Substitutions in an antibody Fv against a bacterial cupin protein

The target was a bacterial cupin type-2 domain-containing protein: MPPSFGNLFAGLGCPVEGEVFEDLLRLGRLRIERILSSEYRDGELYDQSQDEWVCLLQGTARLWIDGETVRLEAGDYRFIPAHTPHRVLETSREPHCLWLAVHLHPEGGEEPVAPSE

The starting binder was this antibody Fv: VH: DVQLQESGPSLVKPSQTLSLTCSVTGDSVSNGRWSWIRKFPGNRLEYMGYVDHRGNTYYNPSLKSRISITRDTSKNQYYLDLNSVTTEDTATYYCANKNLRYWGQGTLVTVSA VL: DIVLTQSPATLSVTPGNSVSLSCRASQSVDEFLHWYQQKSHESPRLLIKFADTLLSGIPSRFSGSGSGTDFTLSINSVETEDFGMYFCQQDVTFKRTFGGGTKLEIK

Here is the predicted structure of the unmutated complex.
């Protein structure tokens, strides 16, 4: 169980490569996570069944969303509807990007064979 | 640095399930996206699918419902199961991470009667 | 499926000379094309991502260019360690596809 209280800026590491994900809340269809990104251009493609609202809390980034590239600065947010292909193209190094992501999963949609999260 | 190593049987009979393990060191399978790729005789590469940190999967439609990719975070491993194999599934199987930057050494699996 | 066509299938070169390898996509993949090297009995090695971004630790004699449907991997002053197979790969969609490869061999 994630703690019911905390600070999004606490306990930040310095990831060498990739991203670090931390669950903040799992409540029914709602999932909230903190993401700390290294500087990278691996650009993994995402196309997901849940709606996502994502906010950049620190750093700068470039996002590719369904054919359009947008630049984000700290304080910017984007809504990414379900089934919208997207990827993170660039993230800053100083400071590393810190994200807050809110996911709303579909009710009774496609469930994995494994236990639901 | 991330290191990946495939293990499993080198010979599987037709109609059986091909089961492989990828053992990971230097990173956690609870983080990121973990892929399987195979290389057929004749140098044709095929992306098979992934499992990610949320437990979501993607499976190449050409494999339909035959493929399953799972993970065990306590063992820091992830797995490939490919059901109902035929000789056409003979290939070298690779696990990979970080958008195919890090690869295991590969394991040859032969499907033969 | 997005088909990646690599040419030539085999390229013979004397060490010290420069070469260019072609990858053509059946439809636009934007910049989401990547190049791999695979030597005998080894796993693929990522050289270039996003058409032109050289990975850390890859010799500077390698470079990439192109966008959309036409892409080129260039090797300036080929060295003996460069011989092997080269594959392009796109990931503009989840169904990632690879080219058929170009074999770079000693002349």

Binding was never measured; all structures and outcomes here came from a model that predicts structure. H: and L: mark the binder's heavy and light chains, each numbered sequentially, and unprefixed residues belong to the target.

The site was largely acidic and centred on the loop from Arg41 to Gln50. There, Glu44 formed salt bridges with H:Arg33 and L:Arg96. Elsewhere, Glu17 paired with H:Arg101, Glu33 with H:Arg54, and Arg87 with L:Asp91, while L:Phe32 lay against Trp64, Arg87 and Leu89. Each trial was built on and compared with the best design so far, the parent sequence.

Trial 1 changed H:arginine 33 to tryptophan, H:asparagine 99 to tyrosine, L:lysine 49 to glutamate and L:phenylalanine 50 to glutamine. It was far inferior by the score. No reliable complex was predicted. Removing two positive charges, which had engaged Glu44 and the Arg41 backbone, and adding a negative one probably suited this acidic site poorly.

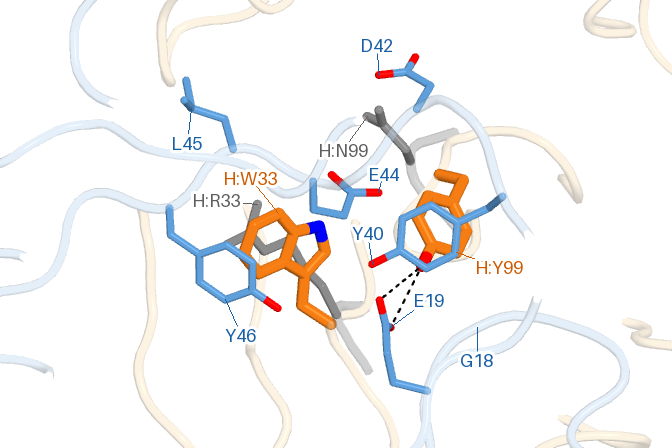
H:asparagine 99 to tyrosine and H:arginine 33 to tryptophan are shown with old side chains gray, new ones orange, and target residues, including Asp42 and Glu44, blue. Only one of the repeated predictions is pictured each time, with dashes for its possible hydrogen bonds; only those that persist from model to model count as bonds in the text.

Trial 2 paired H:asparagine 99 to tyrosine with L:aspartate 30 to glycine. By the score, the pair was inferior. In CDR-H3, the tyrosine rested against Asp42, Gly43 and Glu44 but lacked asparagine's hydrogen bond to the Asp42 backbone. The glycine gave up a faint Trp64 contact, and H:Tyr102 lost Glu17. Extra packing apparently did not replace the polar contacts.

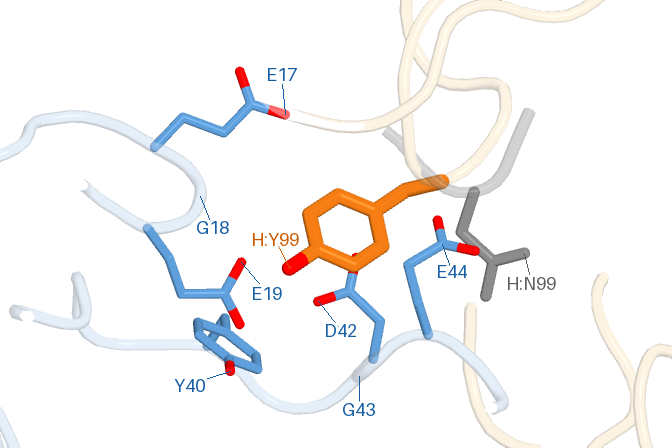
H:asparagine 99 to tyrosine is shown with Asp42, Gly43 and Glu44.

Trial 3 took H:glycine 32 to asparagine, H:arginine 33 to tryptophan, L:phenylalanine 50 to valine and L:aspartate 91 to glutamine. This design proved far inferior, and its placement was uncertain. Neutral replacements could not supply the salt bridges from CDR-H1 to Glu44 and from CDR-L3 to Arg87, a likely cost.

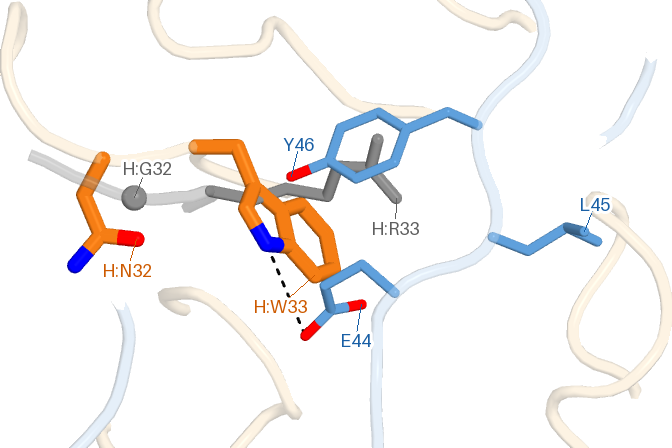
H:arginine 33 to tryptophan and H:glycine 32 to asparagine appear with Glu44, Leu45 and Tyr46.

Trial 4 changed H:lysine 98, L:lysine 49 and L:arginine 96 to tyrosine, and L:glutamate 31 to aspartate. The score rated it far inferior. No dependable structure emerged, but losing three positive charges, including the CDR-L3 partner of Glu44, plausibly weakened the predicted attraction.

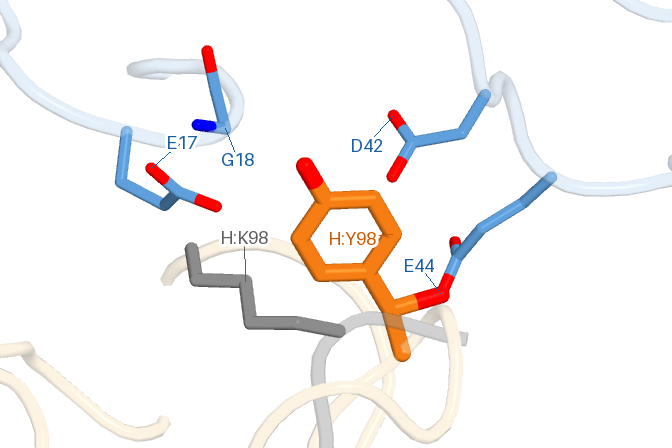
H:lysine 98 to tyrosine is drawn with Glu17, Gly18 and Glu44.

Trial 5 combined H:glycine 32 to serine, H:tyrosine 102 to phenylalanine, L:aspartate 30 to serine and L:phenylalanine 50 to leucine. The result was inferior. None of the new residues held a steady contact. Phenylalanine lacked the hydroxyl for bonding to Glu17, and leucine in CDR-L2 lost the ring's packing against Arg41 and Gly43. H:Arg101 also released Glu17, and new bonds to Asp42 seemingly did not compensate.

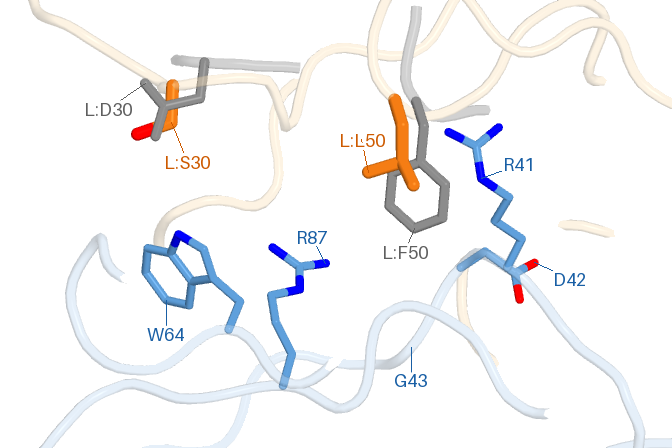
L:phenylalanine 50 to leucine and L:aspartate 30 to serine appear with Arg41, Gly43 and Trp64.

Trial 6 changed H:arginine 33 to proline, H:histidine 53 to tyrosine, H:lysine 98 to histidine and L:phenylalanine 94 to proline. It came out far inferior, with no trustworthy arrangement on the target. The prolines removed side chains that had held the stretch from Glu44 to Asp47, and may also have distorted their own loops.

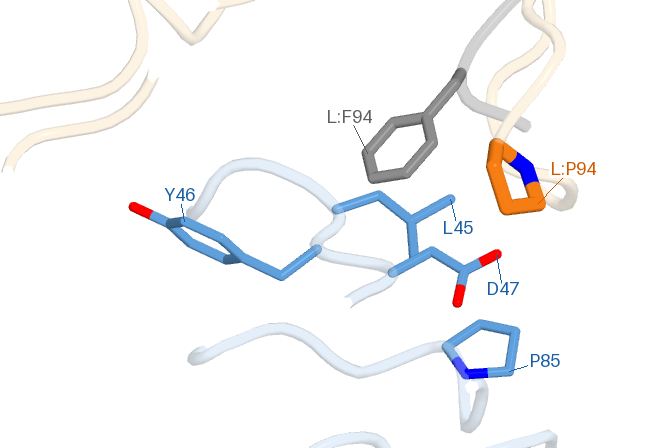
L:phenylalanine 94 to proline is shown with Leu45, Tyr46 and Asp47.

Trial 7 took L:glutamate 31 to arginine and L:valine 92 to threonine. By the score, it was superior. The contacts did not explain why. Threonine in CDR-L3 grazed Leu45 and Arg87 as valine had, while arginine in CDR-L1, replacing a residue without steady contacts, sat near the like charge of Arg62. A more positive binder may have suited the acidic target overall. Both substitutions entered the parent sequence.

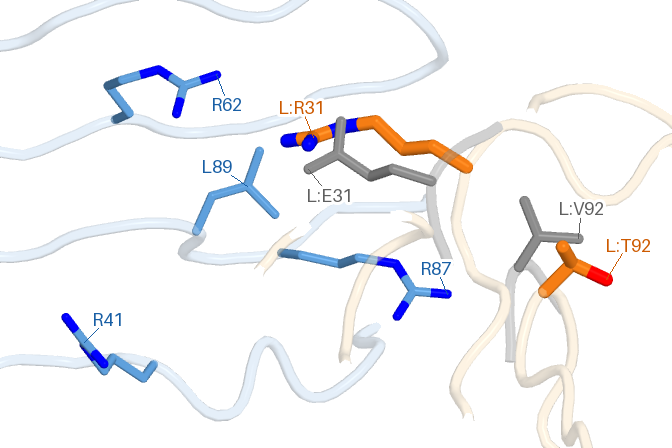
L:valine 92 to threonine and L:glutamate 31 to arginine appear with Arg62 and Arg87.

Trial 8 changed L:phenylalanine 32 to tyrosine and L:aspartate 91 to glutamate. The pair was far inferior, and the model could not place the binder reliably. Both original residues had met Arg87, one by packing and one by a salt bridge, so this patch may have had little room for an added hydroxyl or methylene.

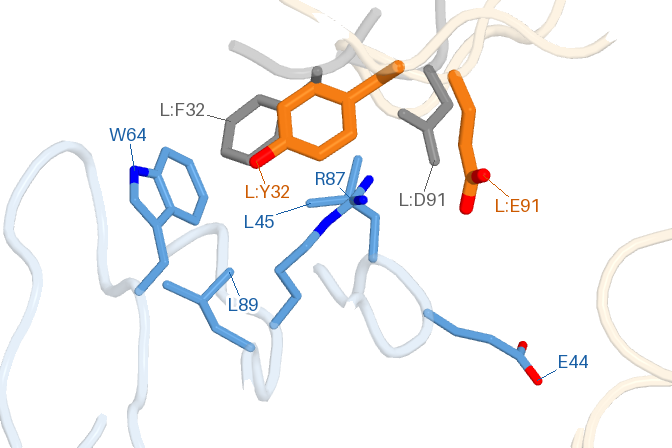
L:aspartate 91 to glutamate and L:phenylalanine 32 to tyrosine are drawn with Trp64, Arg87 and Leu89.

Trial 9 combined H:asparagine 31 to glutamine, H:histidine 53 to phenylalanine, H:tyrosine 102 to threonine and L:phenylalanine 32 to tyrosine. This too was far inferior, without a credible complex. Threonine was probably too short to reach Glu17, and a hydroxyl near Trp64 was again a suspect, though neither was tested alone.

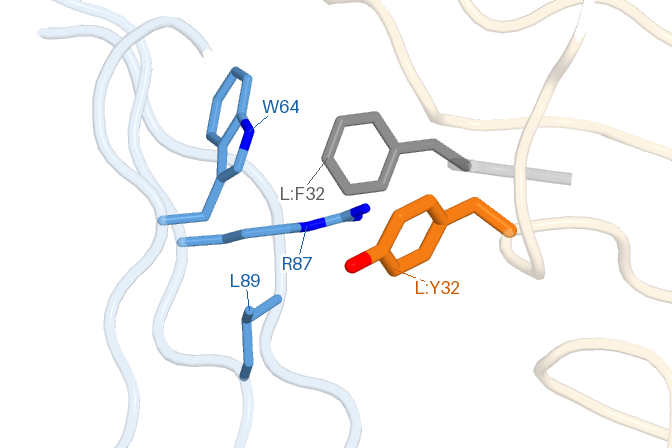
L:phenylalanine 32 to tyrosine is shown with Trp64, Arg87 and Leu89.

Trial 10 changed H:aspartate 52 to glutamine and H:tyrosine 58 to histidine, both in CDR-H2. The score judged it inferior. Neither original residue had steadily touched the target, and the glutamine only brushed Tyr46 and Glu117, so the contacts left the decline unexplained.

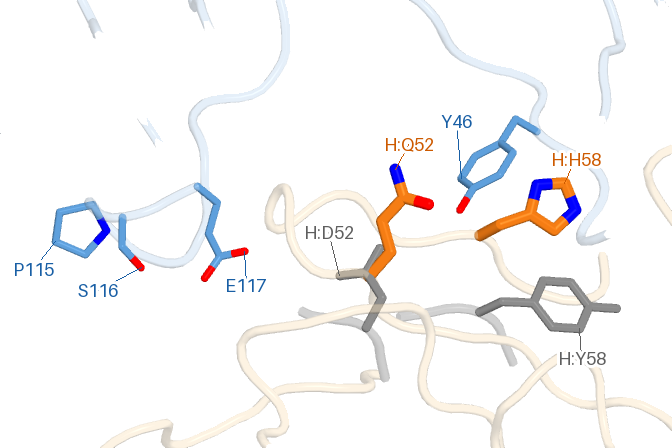
H:aspartate 52 to glutamine and H:tyrosine 58 to histidine appear with Tyr46 and Glu117.

Trial 11 took H:arginine 33 to alanine, H:arginine 54 to lysine, H:asparagine 56 to glycine and L:serine 56 to asparagine. The variant was far inferior, and its position on the target was unresolved. Only the arginines had made steady contacts. Alanine could not bridge to Glu44, and lysine may have matched Glu33 less well.

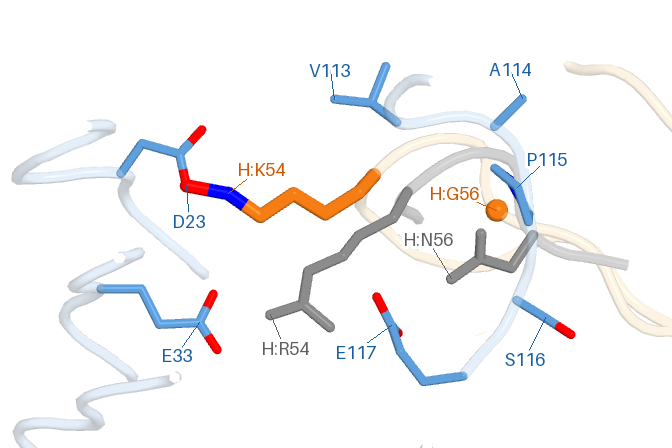
H:arginine 54 to lysine and H:asparagine 56 to glycine are drawn with Asp23, Glu33 and Val113.

Trial 12 paired H:histidine 53 to tryptophan with H:arginine 101 to asparagine. It was inferior by the score. The binder shifted, and the bulkier CDR-H2 ring lay against Tyr46 instead of Phe21. In CDR-H3, the Glu17 salt bridge disappeared, as did the hydrogen bonds from H:Asn99 to Asp42 and Glu44. Either added bulk or lost charge could have been responsible.

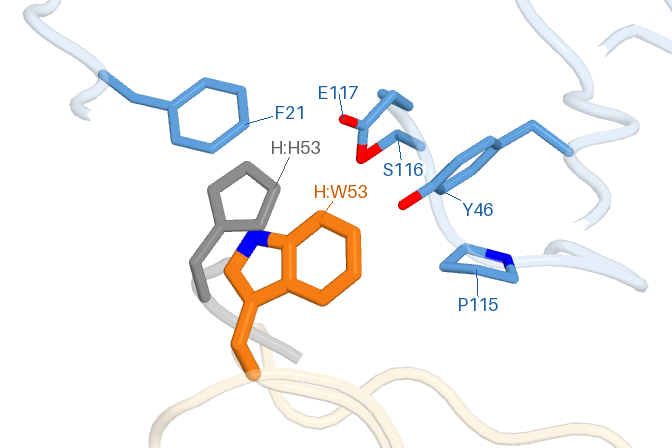
H:histidine 53 to tryptophan is shown with Phe21 and Tyr46.

Trial 13 changed L:aspartate 91 to glutamate and L:phenylalanine 94 to tyrosine, both in CDR-L3. The outcome was far inferior. Tyrosine gained a hydrogen bond to the Asp47 backbone and contact with Pro115, but glutamate lost the Arg87 salt bridge. The binder moved and shed CDR-H3 contacts with Glu17, Asp42 and Glu44, suggesting that the larger side chains disturbed the wider fit.

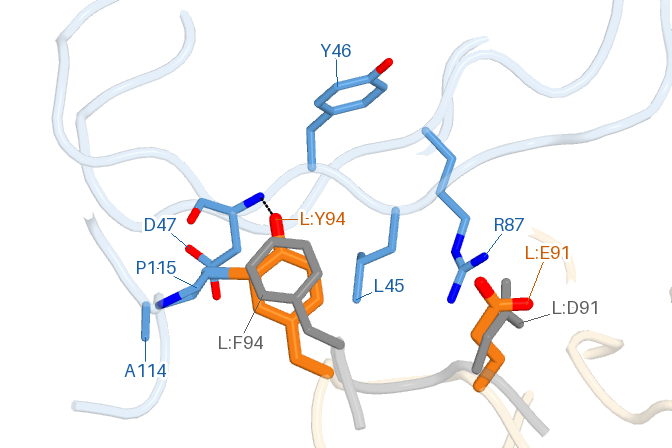
L:phenylalanine 94 to tyrosine and L:aspartate 91 to glutamate appear with Asp47, Arg87 and Pro115.

Trial 14 combined H:threonine 57 to lysine, H:lysine 98 to arginine, H:asparagine 99 to glycine and L:phenylalanine 94 to methionine. The score found it superior. Where lysine had only rested against Glu17, H:Arg98 added a salt bridge and a hydrogen bond to its backbone, as arginine's several donors allow. Glycine gave up Asp42 but kept the backbone bond to Glu44, methionine preserved packing against Leu45 and Asp47, and H:Lys57 grazed Val113.

The binder also shifted. H:Asn31 gained hydrogen bonds to the Glu19 and Phe21 backbones, and H:His53 gained one to Glu33, while L:Lys49 left Arg41. This richer network plausibly explained the gain, though no single substitution could be credited. All four joined the parent sequence.

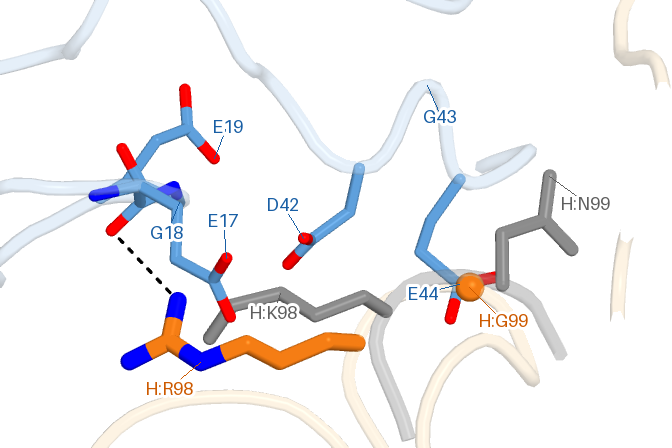
H:lysine 98 to arginine and H:asparagine 99 to glycine are drawn with Glu17, Asp42 and Glu44.

Trial 15 took H:glycine 32 to asparagine, H:glycine 99 to glutamine, L:phenylalanine 32 to valine and L:aspartate 91 to glutamate. It was far inferior. The new amides reached Phe21 and Asp42, and glutamate kept the Arg87 salt bridge this time. However, the small valine lost the ring's packing against Trp64, Arg87 and Leu89, and the shifted binder lost its bonds to the Glu17, Glu19 and Phe21 backbones. Those losses apparently outweighed the gains.

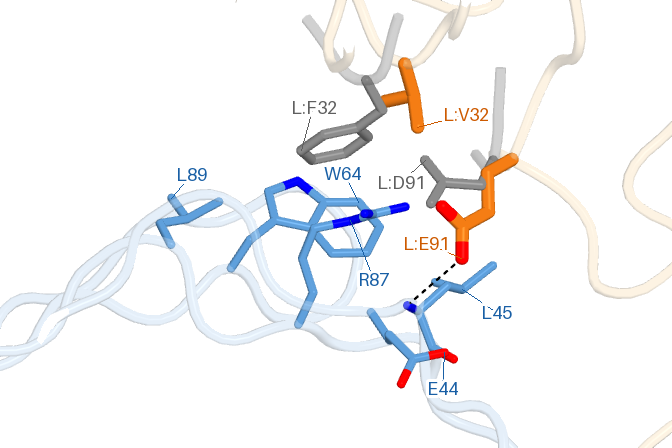
L:aspartate 91 to glutamate and L:phenylalanine 32 to valine appear with Leu45, Trp64 and Arg87.

Trial 16 changed H:arginine 98 to serine and L:methionine 94 to leucine. By the score, this was inferior. Leucine packed as methionine had, but the short, neutral serine touched Glu44 instead of holding Glu17, and H:Asn31 and H:Tyr102 lost their hydrogen bonds. Removing arginine seemed the likelier cause, although it was not isolated.

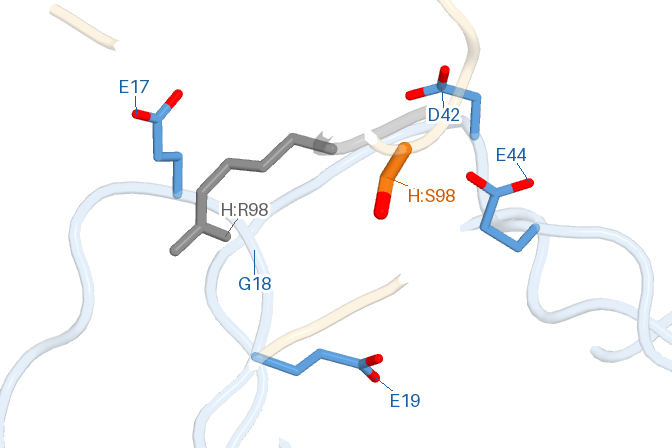
H:arginine 98 to serine is shown with Glu17 and Glu44.

The best design was that of trial 14, which also carried the substitutions of trial 7. It was far superior to the start by the score, and its interface was predicted with confidence.

Its sequence was: VH: DVQLQESGPSLVKPSQTLSLTCSVTGDSVSNGRWSWIRKFPGNRLEYMGYVDHRGNKYYNPSLKSRISITRDTSKNQYYLDLNSVTTEDTATYYCANRGLRYWGQGTLVTVSA VL: DIVLTQSPATLSVTPGNSVSLSCRASQSVDRFLHWYQQKSHESPRLLIKFADTLLSGIPSRFSGSGSGTDFTLSINSVETEDFGMYFCQQDTTMKRTFGGGTKLEIK

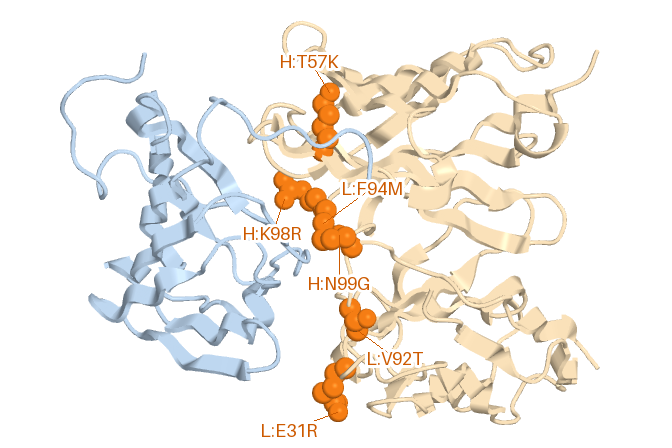
The whole final complex is shown with the target pale blue, the binder pale orange, and side chains that differ from the start as orange spheres.

Because substitutions always came in groups, the preferences at single positions remained inferences. The predictions favored arginines facing the target's glutamates: H:Arg33 and L:Arg96 at Glu44, H:Arg54 at Glu33, and H:Arg98 and H:Arg101 at Glu17. They favored supporting hydrogen bonds from H:Asn31, H:His53, H:Tyr102, the framework residue L:Lys49 and the backbone of a small H:Gly99. On the light chain, they favored plain aromatic rings at L:Phe32 and L:Phe50, the short acid L:Asp91 against Arg87, and a hydrophobic side chain such as L:Met94 against Leu45. They went against designs that removed those arginines, loosened the hold on Glu17, put proline into the contact loops, or resized the side chains packed and paired with Arg87.